Client: The target is A-type ATP synthase subunit F from Thermoplasma acidophilum.

Target sequence: MESCITVIGERDVVLGFRLLGIQHTIIAEGKDLLKKFLEVFQNPQCNIIIVSENVKNMMDKRTLRSVEISSKPLVVFIPLPGVREEETIEEMAKRILGIDIGNV

Starting binder sequence: MSFRERSLLFINLVFKGLKNKNFKIAKDVIDNIEDFFYPDELEEVAKFKKLLMKYYDVFIKLNQ

Predicted structure:
């Protein structure tokens, strides 16, 4: 993959990504989560940051907006664990991407 | 993270790329979807990859 990814989050989250072979990972929890995320966001090594959703509630509205509209780096939040889901992966993609492409 | 949770994260990543008109990033991420999944998931991931490529193609056409 030409794009490069930094993962920032709690120990269990980061260890899961390391098992998938993602190398640039940072374990940060609690107050350190926000501090480390902002350090990486301001001086990114990678064009994509995947970060624990817990950081969203630690940022003021202006900072969160800056993060959400950023194109370099792209910031994606790790979703909270779901309850039992009845939605298929196809239904999930349709809901999030907002286009009905029909069956192929 | 479960298969479903990783799939949701991946869809969000693709959407973020498309929304920001980072089409090269979105395509690169889709082309390398296997990096986000375990070997025993790859048959289902192949179907998922084809689905996401169709969304990508439609999104590109709508933004040209």
């Amino acid at each position: 993959m030409e794009s490069c990814i930094t993962v920032i989050g709690e120990r269990d989250v980061v260890l899961g990504f390391r098992l998938l072979g993602i190398q640039h990972t940072i374990i940060a929890e609690g107050k350190d989560l926000l501090k480390k995320f902002l350090e990486v966001f301001q001086n990114p090594q990678c064009n994509i940051i995947i970060v624990s959703e817990n950081v969203k509630n630690m940022m003021d509205k202006r900072t969160l907006r800056s993060v959400e509209i950023s194109s370099k780096p792209l910031v994606v939040f790790i979703p909270l664990p779901g309850v039992r889901e009845e939605e298929t992966i196809e239904e999930m993609a349709k809901r999030i991407l907002g286009i009905d492409i029909g069956n192929v | 993270m479960s298969f479903r949770e990783r799939s949701l994260l991946f869809i969000n990543l693709v959407f973020k790329g498309l929304k920001n008109k980072n089409f090269k990033i979105a395509k690169d991420v889709i082309d390398n979807i296997e990096d986000f999944f375990y070997p025993d998931e790859l048959e289902e991931v192949a179907k998922f990859k084809k689905l996401l490529m169709k969304y990508y193609d439609v999104f590109i056409k709508l933004n040209q």

Consultant: Nothing here rests on measurement; structures and outcomes alike are predicted.

Client: What does F15L+G17A+D35E do to the binder?

Consultant: Predicted binding is improved, and this variant becomes the incumbent, the design to build on. In helix 1, Leu15 keeps the phenylalanine's contact with target Leu97 and trades Ile96 for Asp100. Binder Ala17 and Glu35 only graze the target, like their predecessors. No single mutation can take the credit.

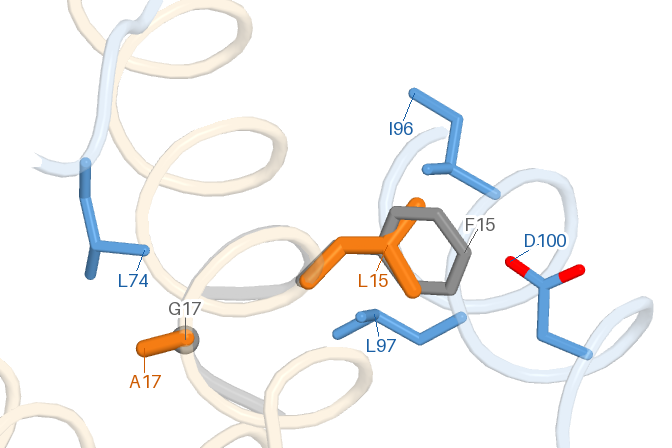
F15L+G17A near target Leu74, Ile96, Leu97 and Asp100, with old side chains gray, new ones orange and target residues blue. These views use one predicted model apiece and draw its polar contacts as dashes; the description keeps to bonds found in a majority of the models.

Client: And I11S+N12K+L13I?

Consultant: Predicted binding is unchanged, so the incumbent stays. Binder Ile11 lies against target Met92, Ala93, Ile96 and Leu97, whereas the small serine meets Ile89. Binder Lys12 engages target Val76 and Met92, and binder Ile13 adds target Ile50, perhaps offsetting that loss.

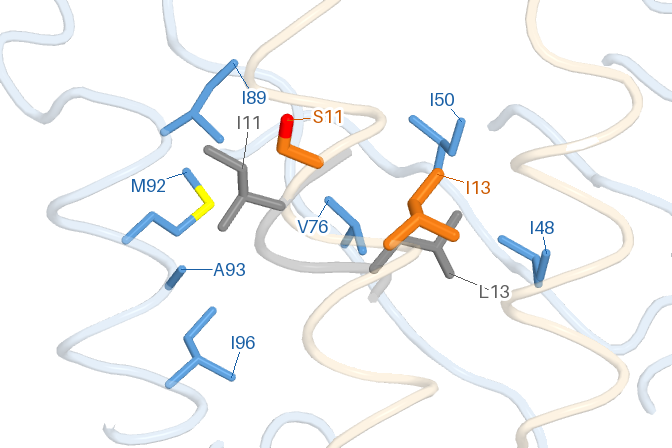
I11S+L13I beside target Ile48, Ile50, Val76, Ile89 and Met92.

Client: What about N12K alone?

Consultant: It comes out behind in the prediction. The asparagine brushes target Val76 and Ile96, while the lysine lies against Pro79 instead. Its charge may be poorly accommodated in these nonpolar surroundings.

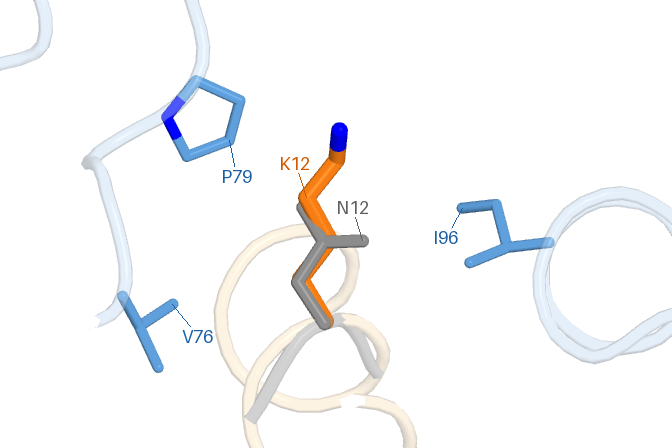
N12K with target Val76, Pro79 and Ile96.

Client: How does N12K+L13I+F48I fare?

Consultant: It is level with the incumbent in the prediction. Binder Lys12 again reaches target Val76 and Met92, and binder Ile13 adds target Ile50, while position 48 in helix 3 loses target Ile89. Isoleucine at 13 may help the lysine fit.

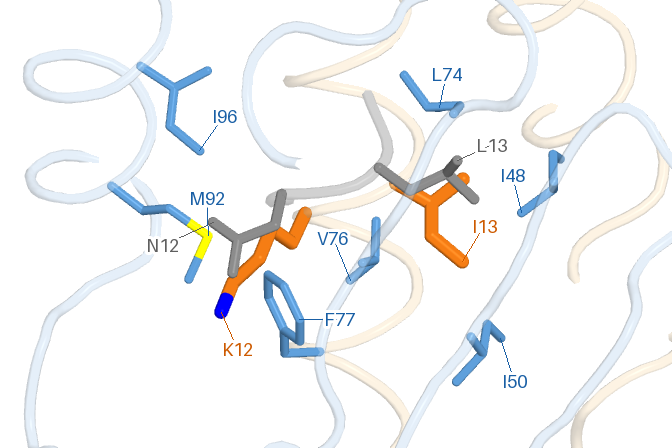
N12K+L13I among target Ile48, Ile50, Val76 and Met92.

Client: What happens with N32F?

Consultant: Predicted binding is greatly reduced. Binder Asn32, in helix 2, rests against target Met1; the phenylalanine reaches Ile5 instead. Contacts along helix 1 also shift, suggesting that the bulky ring disturbs how the whole binder sits.

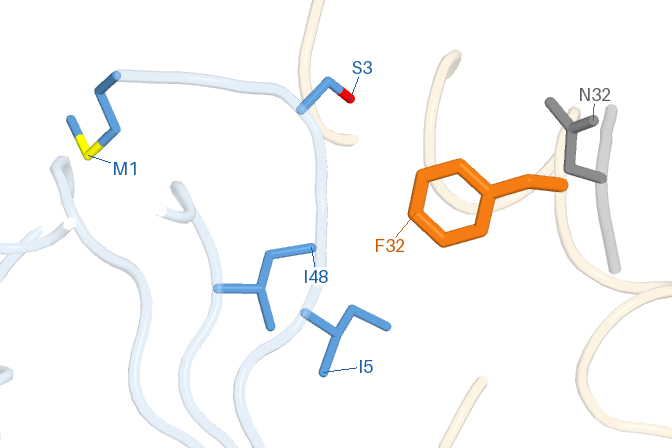
N32F near target Met1, Ser3, Ile5 and Ile48.

Client: And I11S+L13I+F59A?

Consultant: This comes out slightly ahead in the prediction and becomes the incumbent. Binder Ile13 keeps target Ile48 and Val76 and adds Ile50 and Leu74, so its branched shape seems to suit these hydrophobic strands. Binder Ser11 exchanges a broad helical patch for target Ile89, and binder Ala59 gives up target Ile101, only grazing Ile99. Their separate contributions are unresolved.

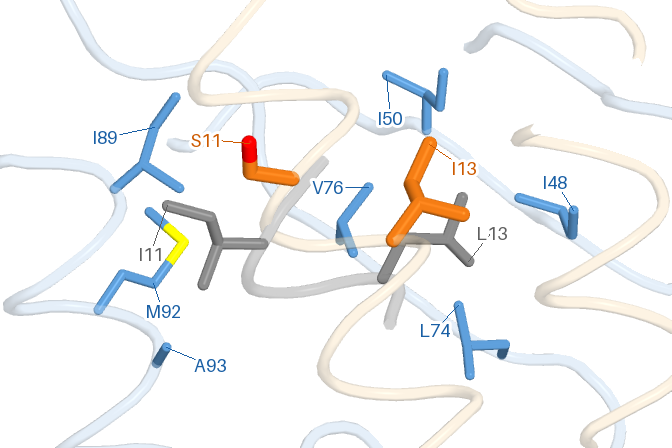
I11S+L13I with target Ile48, Ile50, Leu74, Val76 and Ile89.

Client: What does S7M do?

Consultant: It is predicted to be harmless, but is not kept. Binder Ser7 only skims target Ile89, and methionine finds no lasting partner, leaving its extra hydrophobic surface unused.

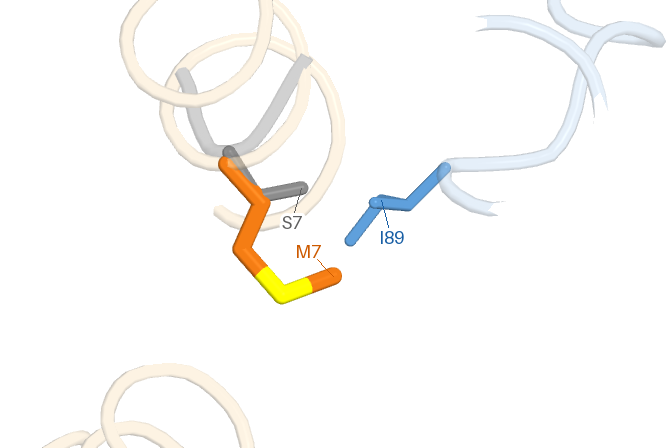
S7M beside target Ile89.

Client: How about L9Y+K16Y+F36V?

Consultant: Predicted binding is reduced. Binder Lys16 hydrogen-bonds to the backbone of target Glu68 and Val75; tyrosine replaces those bonds with nonpolar contacts. Shrinking binder Phe36 abandons target Met1, Ile5 and Ile22. Binder Tyr9 gains a backbone hydrogen bond at target Pro79 but loses Ile50. Any of these could contribute.

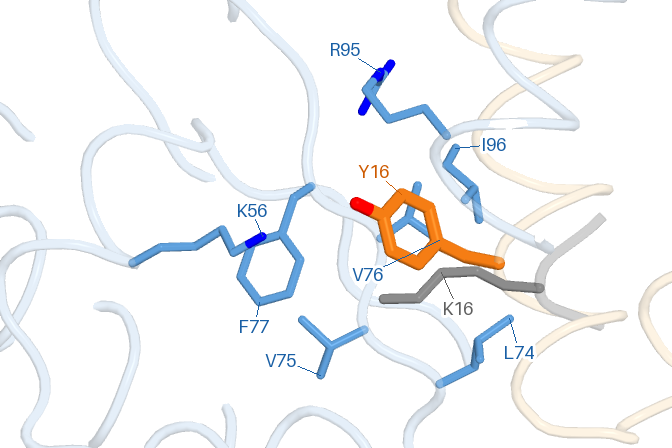
K16Y among target Leu74, Val75, Val76, Phe77 and Ile96.

Client: And R4K?

Consultant: Predicted binding stays the same. Binder Arg4 hydrogen-bonds to the backbone of target Glu85 and Glu87, while lysine merely brushes Glu86. Those bonds to the loop appear dispensable.

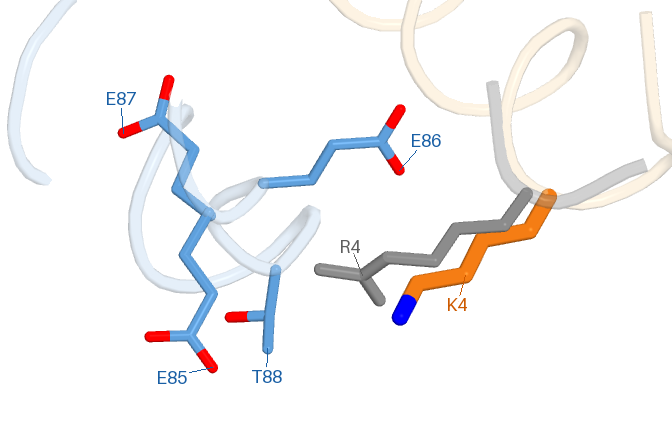
R4K near target Glu85, Glu86, Glu87 and Thr88.

Client: What does N12K do on the present incumbent?

Consultant: Here it is predicted to be harmless. Lysine retains the asparagine's contacts with target Val76 and Met92, adding a backbone hydrogen bond to Phe77 and a salt bridge to Glu85. The cost of stripping water from its charge may cancel those gains. The binder keeps Asn12.

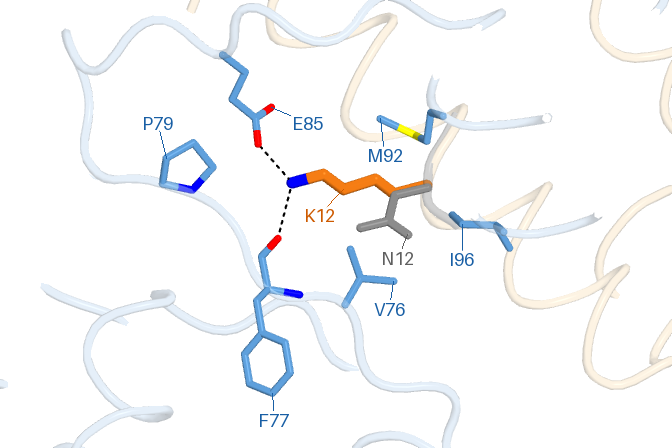
N12K with target Val76, Phe77, Glu85 and Met92.

Client: What about L8K+D28E+N32T?

Consultant: That variant falls far behind in the prediction. Binder Leu8 nestles against target Thr88, Ile89 and Met92, which lysine leaves for backbone bonds to the nearby loop. Binder Glu28 loses the aspartate's backbone bond to target Glu2 and sits near that residue's like charge. Binder Thr32 lets go of target Met1. Both helices lose contacts, so the blame may be shared.

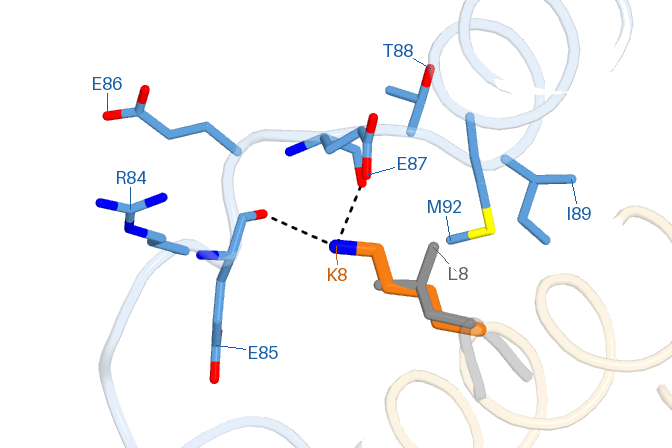
L8K beside target Glu85, Glu87, Thr88, Ile89 and Met92.

Client: How does K16W fare?

Consultant: It is predicted to be harmful. Tryptophan touches target Val76 and Ile96 but forfeits the lysine's contact with Leu74 and its bonds to Glu68 and Val75. A flexible amine probably satisfies those backbone carbonyls in a way that a large ring cannot.

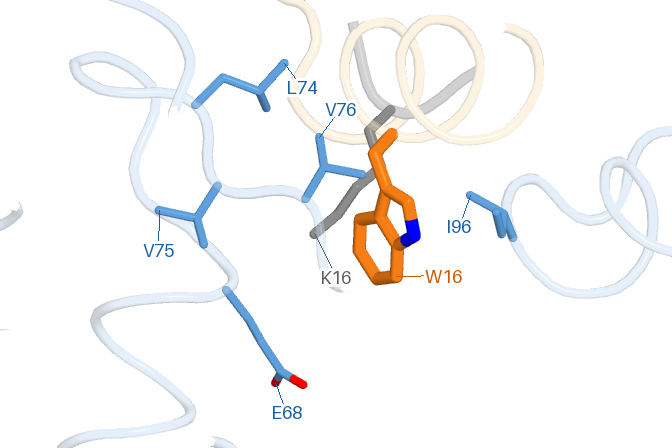
K16W among target Glu68, Leu74, Val75, Val76 and Ile96.

Client: And R4K+L8R+D28R?

Consultant: Predicted binding is reduced. Binder Arg8 swaps the leucine's nonpolar contacts for bonds to the loop backbone, and binder Arg28 holds target Ser3 but loses Met1 and Glu2. Binder Lys4 has no stable partner, but R4K alone is neutral, so suspicion falls on the other two mutations.

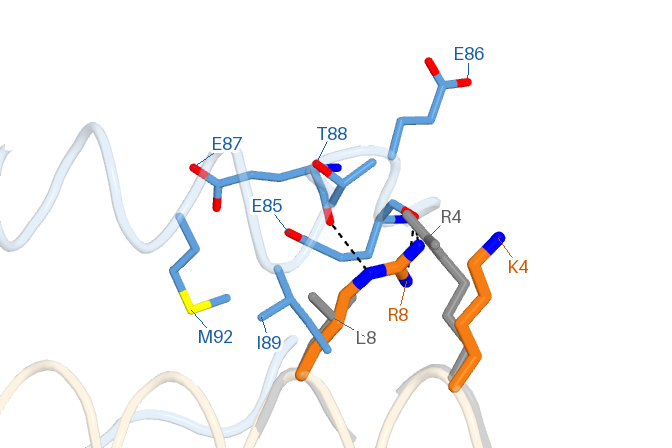
R4K+L8R near target Glu85, Glu87, Ile89 and Met92.

Client: What about F48I alone?

Consultant: Predicted binding is slightly improved, making this the incumbent. Both side chains meet target Ile89, so the local contacts do not explain the gain. Elsewhere, binder Asn20 gains a backbone bond to target Ser70 and binder Ile25 meets target Ile48, possibly through a small adjustment in fit.

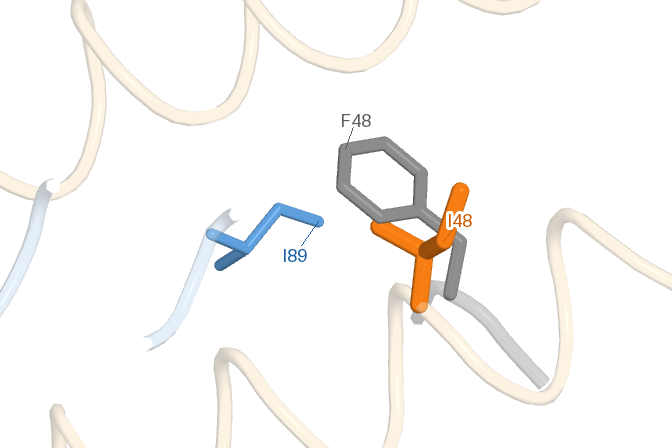
F48I beside target Ile89.

Client: What happens with E5V+K16F+N32V?

Consultant: The combination is predicted to be very harmful. Binder Val5 gains contact with target Glu85, but binder Phe16 keeps only target Leu74, without the backbone bonds, and binder Val32 loses target Met1. This agrees with the single mutations at 16 and 32, though it isolates neither.

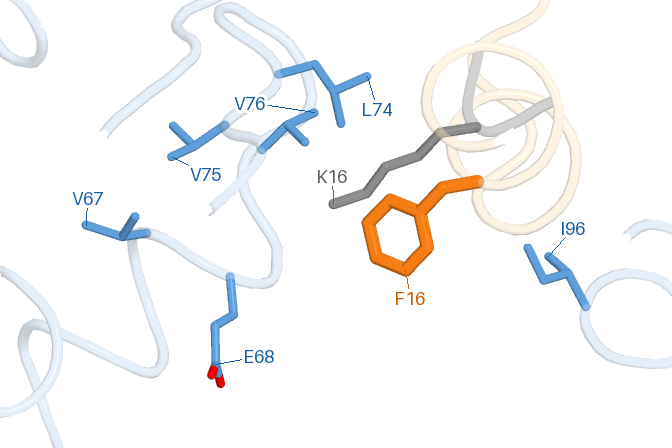
K16F with target Glu68, Leu74 and Val75.

Client: And S7E+L15F+F36Y?

Consultant: It ties with the incumbent in the prediction. Binder Phe15 adds target Ile89 and Leu97 to the leucine's Met92, Ala93 and Ile96. Binder Glu7 also reaches target Ile89, while binder Tyr36 keeps target Ile5 and Ile22 but loses Met1. Wider contact brings no net advantage.

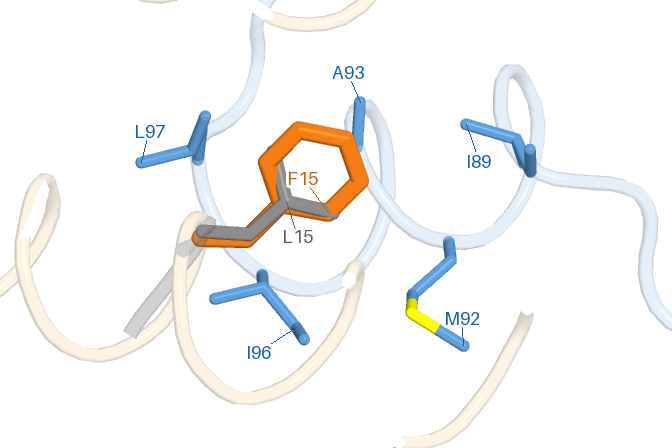
L15F against target Ile89, Met92, Ala93, Ile96 and Leu97.

Client: How about R4K+R6K+E35K?

Consultant: Predicted binding is unchanged. Binder Lys4 loses the arginine's loop bonds, Lys6 preserves contact with target Leu20, and position 35 remains at the fringe, which may be why reversing its charge is tolerated.

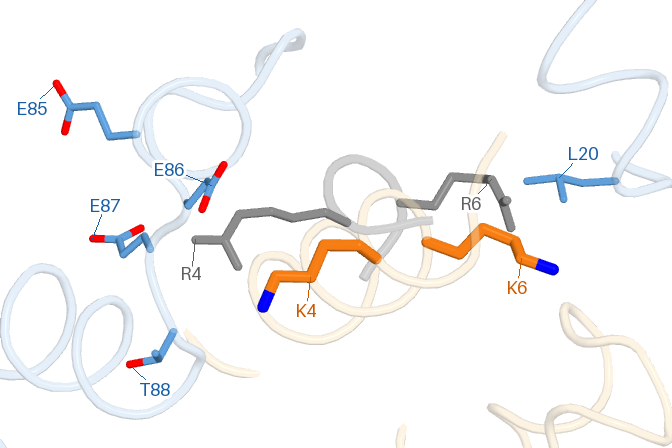
R4K+R6K near target Leu20, Glu85 and Glu87.

Client: What does L15F+K24E+E35K do?

Consultant: It comes out neither ahead nor behind in the prediction. Binder Phe15 again spreads over the target helix, Glu24 loses the lysine's salt bridge to target Glu2, and binder Lys35 stays peripheral. These effects may be small or may cancel.

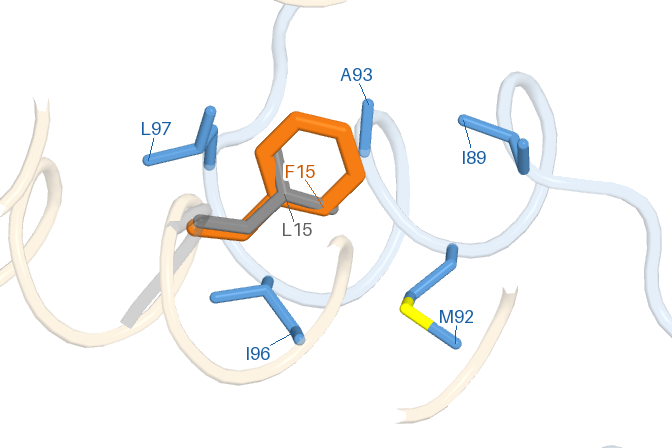
L15F with target Ile89, Met92, Ala93, Ile96 and Leu97.

Client: Which design is best overall?

Consultant: The incumbent carrying I11S+L13I+F15L+G17A+D35E+F48I+F59A. It comes out far ahead of the start in the prediction, with a confidently modelled interface.

Its sequence: MSFRERSLLFSNIVLKALKNKNFKIAKDVIDNIEEFFYPDELEEVAKIKKLLMKYYDVAIKLNQ

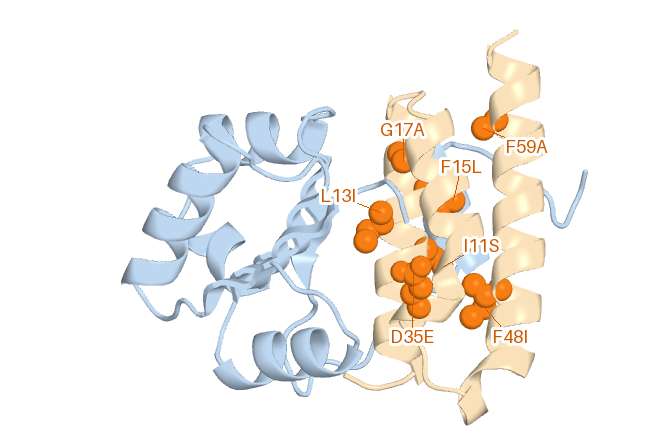
The final complex, with the target pale blue, the binder pale orange and side chains that differ from the start as orange spheres.

Client: What does this target want from a binder?

Consultant: The predictions favor hydrophobic side chains over two surfaces. Binder Leu9 and Ile13 cover the target's strands around Ile48, Ile50 and Val76, while binder Leu8, Leu15 and Ile48 meet the target helix from Ile89 to Ile96. Medium aliphatic residues suffice: phenylalanine shows no advantage at binder position 15 or 48.

They also favor well-fitted polar residues at the edges: binder Lys16 for the backbone of target Glu68 and Val75, and the short binder Asp28 and Asn32 for the target's N-terminus, with an aromatic residue at 36 alongside. Binder positions 4, 6, 7 and 35 tolerate the substitutions tried.

The predictions argue most directly against aromatic rings at 16 and 32, and every variant replacing Asn32 falls far behind. Positive charge at 8 and longer side chains at 28 also look worth avoiding, although those changes only appear together.